The target is a KOW domain-containing protein from Pseudomonadaceae.

Target sequence: MPTKRGSEIKVGDLIHLGLGERTGRVVEFKTHPRLAELNPGITGRVAVTDRGSITIIDQAPIRIPE

Starting nanobody, numbered sequentially along the chain: EVQLVESGGGVVQPGGSLRLSCAASGFTFKDADMYWYRQAAGIERELIAAIVHVDFPGYVDSVKGRFTISRDNSENTMYLQMNSLRAEDTGLYYCATVQAKPQGDLKTYWGQGTLVTVSS

Predicted structure:
Amino acid sequence: MPTKRGSEIKVGDLIHLGLGERTGRVVEFKTHPRLAELNPGITGRVAVTDRGSITIIDQAPIRIPE
Amino acid sequence: EVQLVESGGGVVQPGGSLRLSCAASGFTFKDADMYWYRQAAGIERELIAAIVHVDFPGYVDSVKGRFTISRDNSENTMYLQMNSLRAEDTGLYYCATVQAKPQGDLKTYWGQGTLVTVSS
Repeated sequence: MPTKRGSEIKVGDLIHLGLGERTGRVVEFKTHPRLAELNPGITGRVAVTDRGSITIIDQAPIRIPE
Repeated sequence: EVQLVESGGGVVQPGGSLRLSCAASGFTFKDADMYWYRQAAGIERELIAAIVHVDFPGYVDSVKGRFTISRDNSENTMYLQMNSLRAEDTGLYYCATVQAKPQGDLKTYWGQGTLVTVSS
């Protein structure tokens, strides 16, 4: 099961939106307003896709399609 | 339609515990970031805990070590275990999720809230 680090995801990438089979193509990133407050030392972004949005953590793996 | 229904609120003494539930429907729960907020009288809603990036929990300082967020994807339910409750924890507790609307804009969906009262 392939993954990328969250920091490596770019606009145009196809990512899984969670643990299931749903995927979305990233159309933009937005700032998560409270991530650093909730998890000190963690950085990340909201990935907005054509099928939904998820927060991705820069330092953690996110599932990508083959 | 996205629906969120909180339950489990009640009256407890300081130092007590409660477990809140948030039953979710109308979206793919296991793919969603999920949040708990609370609102005391006369104050704006404040984020207190989140599960993001599938299953990565986070907390604001005022609840760290006392509250635990979790979810059960088989039941489409998120939980908030609240221990060592204090009077300042009194308020309405809301679960929330952020979903993309069909036109690509993000929208926050809220439950109706469950009341927690911590009093002697």

All structures and binding effects described here are computed predictions, and none has been measured.

Trial 1. What does A32Y, in the binder's CDR1, do to the starting design?

Prediction: The ranking is essentially unchanged, so the starting design remains the baseline for comparison. Tyrosine offers a large ring and a hydroxyl in place of a methyl group, but neither version can be placed reliably on the target, leaving no contacts to interpret.

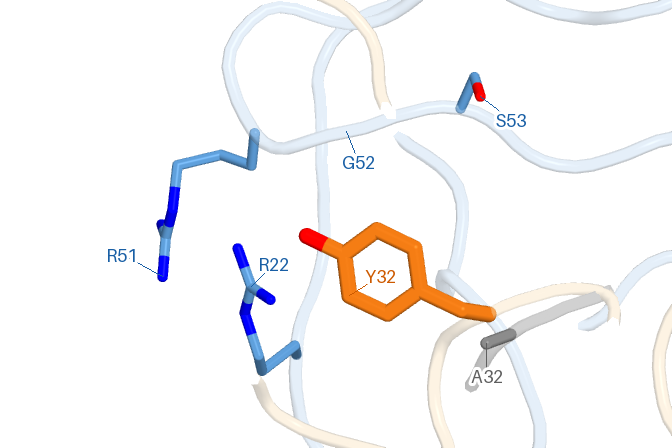
A32Y near target R22, R51, G52 and S53, with the old side chain gray, the new one orange and target residues blue. Only one of the repeated predictions is pictured each time, with dashes for its possible hydrogen bonds; the discussion ignores those that don't recur across predictions.

Trial 2. How does A100V, in CDR3, fare?

Prediction: It ranks lower and is dropped. The branched valine may be harder to accommodate than alanine, though the binding geometry is too uncertain in both designs to supply an explanation.

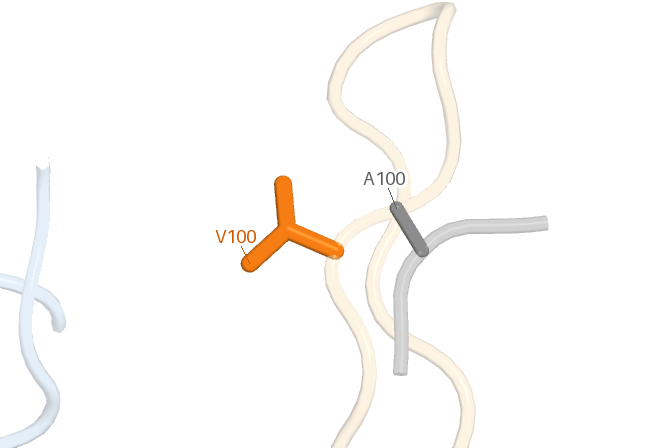
A100V, with the old binder laid onto the new pose and no target residue close enough to draw.

Trial 3. What about V98L, also in CDR3?

Prediction: The modelled interface improves, and V98L enters the baseline. The binder now adopts a defined position, with its L98 resting against target loop residues H32 and P33. Leucine is hydrophobic like valine but reaches farther, which plausibly lets it meet the histidine and proline rings.

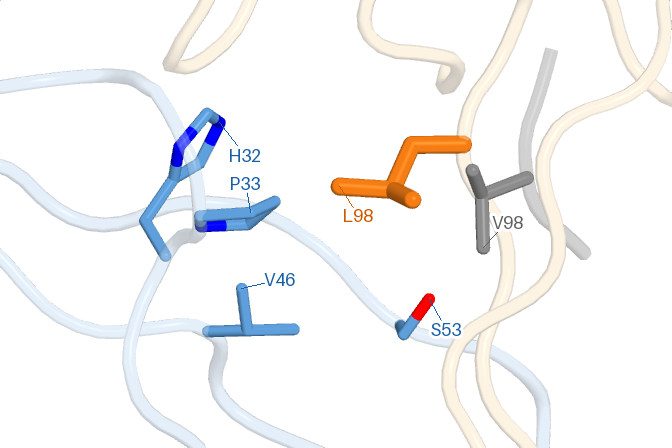
V98L beside target H32, P33, V46 and S53.

Trial 4. What happens when H53S puts a serine in CDR2?

Prediction: This mutation is predicted to weaken binding and is not kept. The binder's H53 lies against target I57, A60 and I62 and hydrogen bonds to the backbone of target P61. Serine preserves the backbone pairing with target T55 and adds a hydrogen bond to that backbone, but gives up the other contacts. Binder L98 also leaves target H32. A small hydroxyl seems a poor substitute for a ring that combines packing with hydrogen bonding.

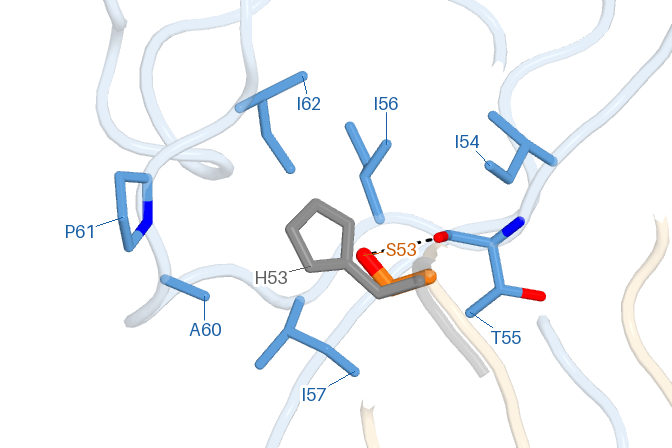
H53S among target T55, I57, A60, P61 and I62.

Trial 5. How does the design respond to G58L, farther along CDR2?

Prediction: The modelled interface improves greatly, and G58L joins V98L in the baseline. Glycine only grazes target L38 and N39, whereas leucine nestles against L38, in a target helix, and I42, in a nearby loop. Covering these hydrophobic side chains is the likely benefit.

The surrounding contacts shift too. Binder D33 meets target I54, while binder Y37 packs against target R34 and binder R45 makes a backbone hydrogen bond to it. Binder T28 and L98 lose their packing with target R22 and P33, respectively.

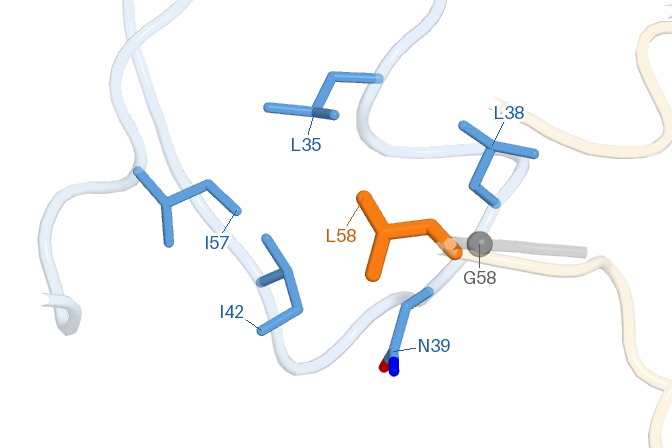
G58L with target L35, L38, N39, I42 and I57.

Trial 6. What does A32Y do on this baseline?

Prediction: It is predicted to be tolerated, with no clear advantage, and the baseline stands. Alanine has no consistent partner, while tyrosine lies against target G52 and S53. Binder K30 and D31 gain contact with target R22, and D31 pairs its backbone with that of target S53. The bond from binder R45 to target R34 disappears, so gains and losses may roughly cancel.

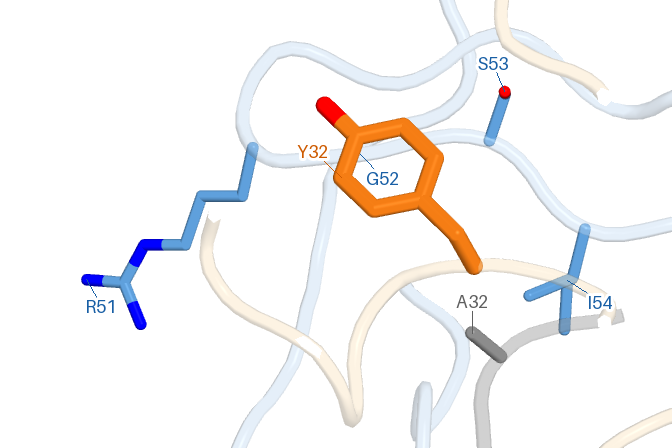
A32Y alongside target R51, G52, S53 and I54.

Trial 7. What if A32Y is paired with Q103G, in CDR3?

Prediction: The pair ranks about level with the baseline and is not carried forward. The contact changes seen with A32Y alone recur. At binder position 103, glutamine only brushes target E28, and glycine makes a backbone hydrogen bond to it. Since the outcome resembles trial 6, the glutamine side chain appears to contribute little.

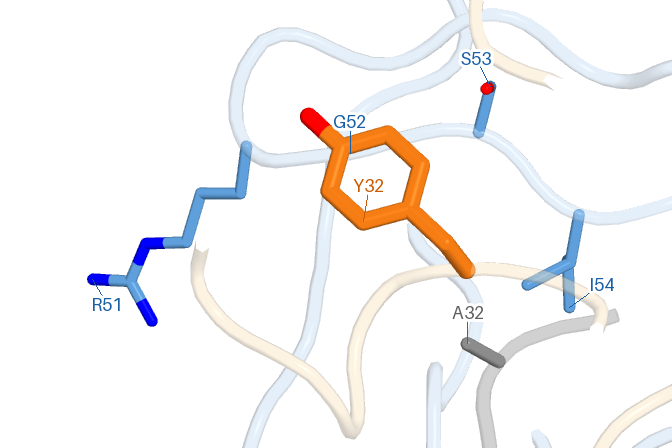
A32Y in the double mutant, with target R51, G52, S53 and I54.

Trial 8. What is the effect of L98R, which adds a positive charge to CDR3?

Prediction: The modelled interface deteriorates sharply, so leucine stays. Arginine rests on target P33 instead of H32, and binder Y37 and R45 both lose their contacts with target R34. Taken with trial 3, this suggests a site suited to a medium-sized hydrophobic group, with valine too short and arginine too long or too polar.

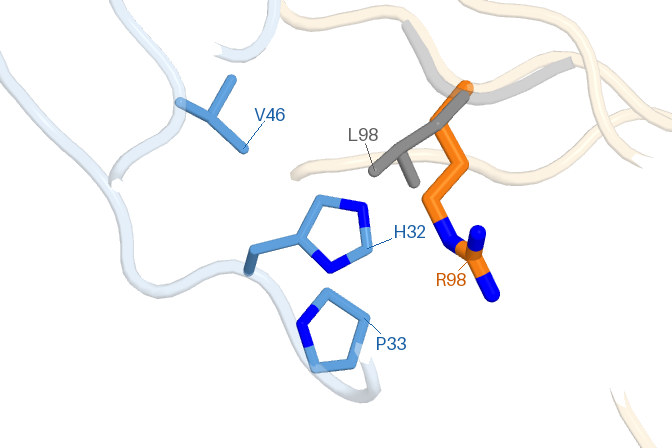
L98R near target H32, P33 and V46.

Trial 9. How does K30S, in CDR1, compare with the baseline?

Prediction: It ranks about the same and is not adopted. The binder's lysine makes only glancing contact with target R22, and serine is similarly marginal beside target G18. Neither seems to supply much of the interface directly.

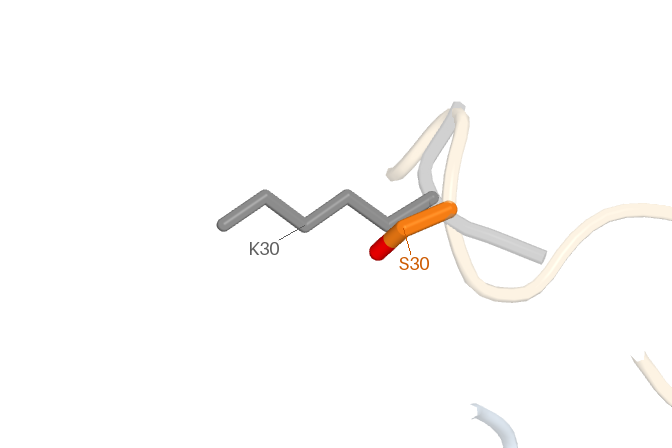
K30S, with no target residue near enough to be shown.

Trial 10. What follows from Y35R, also in CDR1?

Prediction: It is predicted to be severely damaging, and tyrosine is retained. Binder Y35 both packs against target H32 and hydrogen bonds to it, whereas arginine merely skims target P33 and R34. Binder D33 also loses its packing with target I54 and its bond to the target T55 backbone, and binder Y37 leaves target R34. A rigid ring with a polar tip probably suits the histidine better than a flexible, charged chain does.

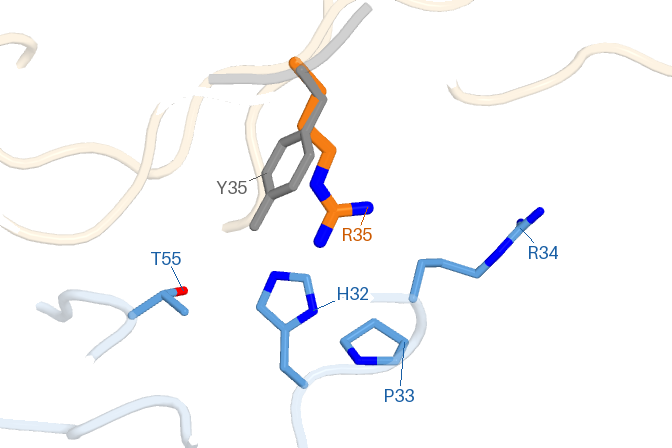
Y35R with target H32, P33, R34 and T55.

Trial 11. Where does L106Y, in CDR3, rank?

Prediction: It ranks far lower and is discarded. The binder's leucine sits among target K30, P33 and V46, which can all offer nonpolar surface, lysine through its hydrocarbon stem. With tyrosine, the binder no longer has a reliable placement. The larger, stiffer ring may not fit, but there are no dependable new contacts to confirm this.

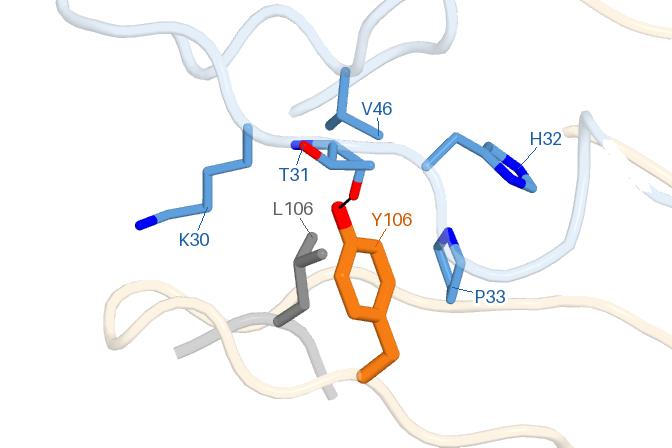
L106Y near target K30, T31, H32, P33 and V46.

Trial 12. What does H53N do in CDR2?

Prediction: Binding is predicted to weaken markedly, so histidine stays. In this baseline, binder H53 pairs with the target T55 backbone, packs among target I56, I57, A60 and I62, and hydrogen bonds to the target backbone at I57 and P61. Asparagine keeps only faint contact with this stretch. Binder Y35 gains a bond to target T55 and binder L98 reaches target P33, but these apparently cannot make up for the missing ring.

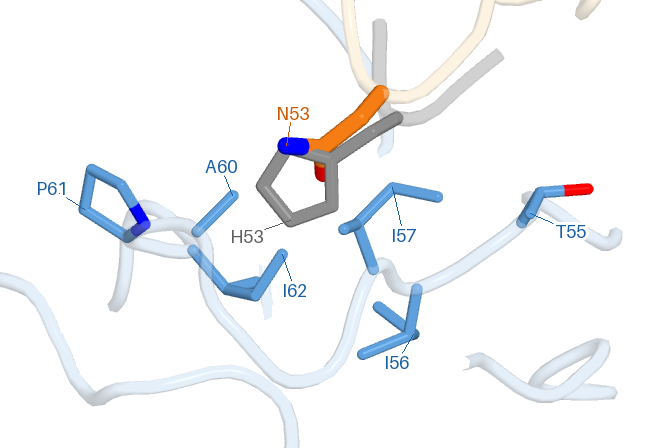
H53N among target T55, I56, I57, A60, P61 and I62.

Trial 13. How do A100T and P102D behave together in CDR3?

Prediction: The modelled interface deteriorates, and neither is kept. Binder A100 packs against target K30 and V48 and makes a backbone hydrogen bond to target S53. Threonine still engages V48 and S53 but loses K30. Binder P102 covers target V27 and V48, while aspartate finds no lasting partner. Elsewhere, binder F56 leaves target I57 and binder L98 gains target P33. Uncovering the valines is a plausible cost, although neither mutation can be blamed individually.

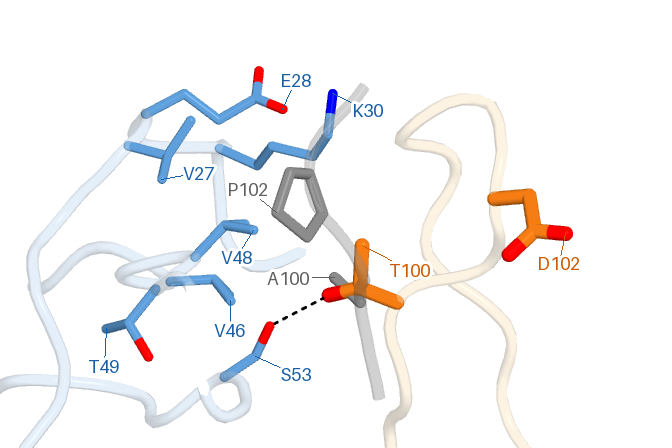
A100T and P102D with target V27, K30, V48 and S53.

Trial 14. How does H53S fare with G58L in place?

Prediction: It ranks far below the baseline and is dropped. Serine hydrogen bonds to the target T55 backbone but lacks histidine's packing and its bonds to target I57 and P61. Binder Y37 loses target R34, while binder L98 picks up target P33. Both serine and asparagine fall short here, suggesting that polarity without the ring's shape is insufficient.

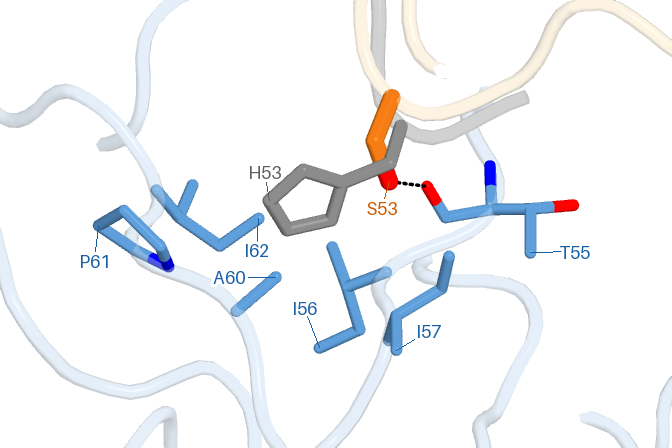
H53S beside target T55, I56, I57, A60, P61 and I62.

Trial 15. What comes of F56D, in CDR2?

Prediction: The mutation is predicted to be highly damaging, and phenylalanine remains. Binder F56 leans on target I57, and the aspartate variant cannot be positioned with confidence. A likely reason is that a short, charged group prefers water and offers little cover to an isoleucine.

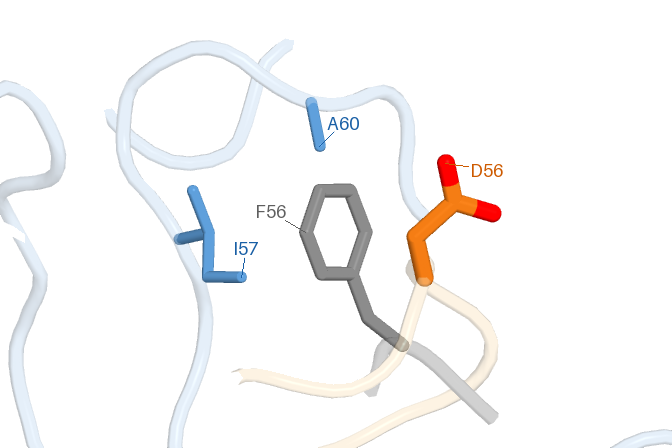
F56D laid onto the earlier design's pose, with target I57 and A60.

Trial 16. What happens with D31T and Y35Q, both in CDR1?

Prediction: Together they are predicted to weaken binding, leaving the baseline unchanged. Binder D31 contacts target G18 and bonds to the target L19 backbone, whereas threonine lies against target L17. Glutamine hardly reaches target H32, the tyrosine's partner. Binder D33 gains a bond to that histidine but loses contacts with target I54 and the T55 backbone, and binder R45 releases target R34. Losing the tyrosine may matter, as in trial 10, but the two mutations' effects are not separated.

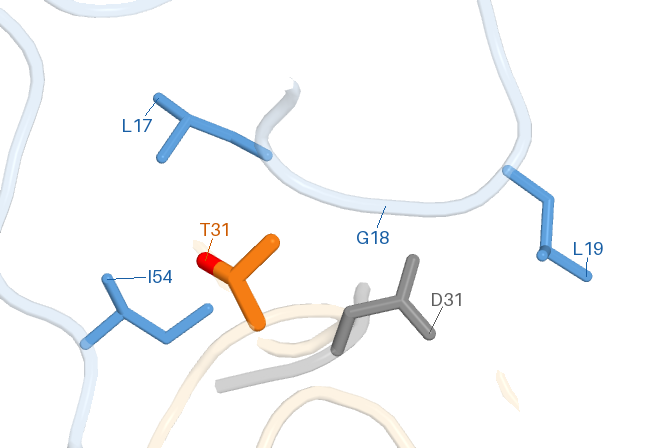
D31T near target L17, G18, L19 and I54.

Trial 17. What happens when K30S and A32Y are combined in CDR1?

Prediction: The combination is predicted to be advantageous, and both mutations enter the baseline. Binder Y32 packs against target G52 and S53 and now also hydrogen bonds to the target R51 backbone. Binder S30 only brushes target L17, G18 and R22. Binder D31 pairs with the target S53 backbone, and binder H53 and V54 gain packing with target P61 and L17, respectively.

Each mutation alone is neutral on the same baseline, so the gain belongs to the pair. Perhaps removing a long, positive side chain near target R22 lets the loop settle where tyrosine is more useful.

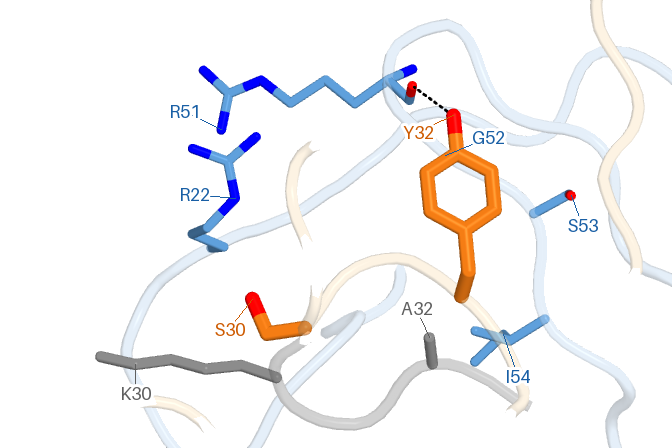
A32Y and K30S with target R22, R51, G52, S53 and I54.

Trial 18. How do Y32H in CDR1 and K101E in CDR3 affect the design?

Prediction: The variant ranks lower and is set aside. The new histidine touches target G52 and bonds to the target S53 backbone, but lacks tyrosine's bond to target R51 and its packing against S53. Binder position 101 stays peripheral, with lysine grazing target V48 and glutamate grazing both V48 and E28. Binder D31 gains contact with target R22. The shorter ring, or repulsion between the glutamates, could account for the decline.

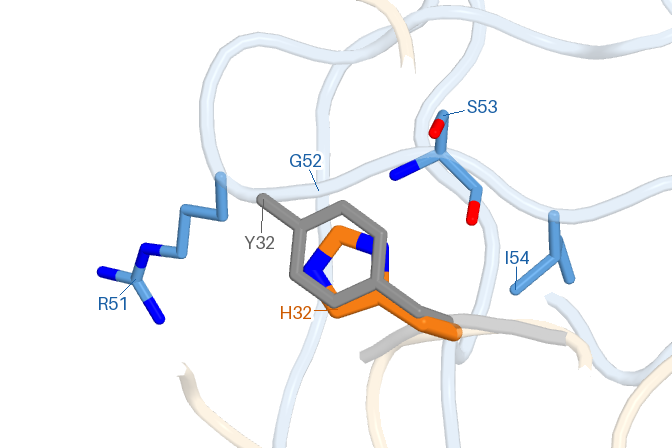
Y32H alongside target R51, G52, S53 and I54.

Trial 19. What about Y32N in CDR1 with V54G in CDR2?

Prediction: The modelled interface deteriorates, and the baseline is kept. Asparagine trades the tyrosine's contacts for a faint touch on target S53. Binder V54 rests on target L17, G18 and L19, while glycine scarcely reaches L19. Binder D31 gains target R22 but loses its backbone pairing with S53, and binder H53 shifts from target I57 toward target H16 and I54. Both mutations remove packing surface, so either or both may be responsible.

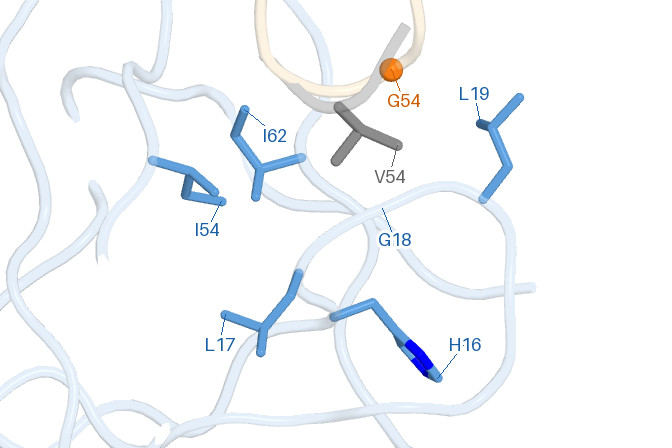
V54G near target H16, L17, G18, L19, I54 and I62.

The best design overall is that of trial 17, carrying K30S, A32Y, G58L and V98L. It ranks far higher than the starting nanobody and has a confidently modelled interface.

Final sequence: EVQLVESGGGVVQPGGSLRLSCAASGFTFSDYDMYWYRQAAGIERELIAAIVHVDFPLYVDSVKGRFTISRDNSENTMYLQMNSLRAEDTGLYYCATLQAKPQGDLKTYWGQGTLVTVSS

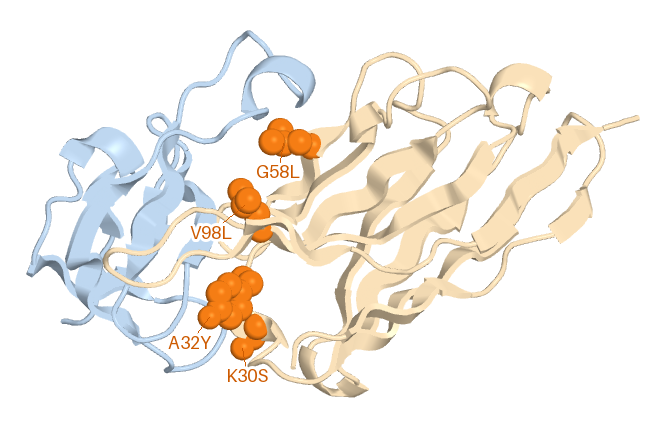
The final complex, with the target pale blue, the binder pale orange and side chains that differ from the start as orange spheres.

What does this target want from a binder?

The predictions favor hydrophobic side chains of well-matched size: binder L58 against target L38 and I42, binder L98 against target H32, binder F56 against target I57, and binder L106 against target K30 and V46. They also favor rings that both pack and hydrogen bond, namely binder H53 along the target's T55 to I62 stretch and binder Y35 at target H32. Binder Y32, beside target R51 to S53, helps when accompanied by serine at binder position 30.

Backbone pairing from binder D31 and H53 to target S53 and T55 appears to align the interface. Binder V54, A100 and P102 add compact nonpolar contacts, although the evidence for keeping them comes mostly from double mutations.

The predictions disfavor the charged replacements tried at binder positions 35, 56 and 98, smaller polar residues at 53, and tyrosine at 106. Above all, they favor preserving snug packing, since new hydrogen bonds repeatedly fail to compensate for its loss.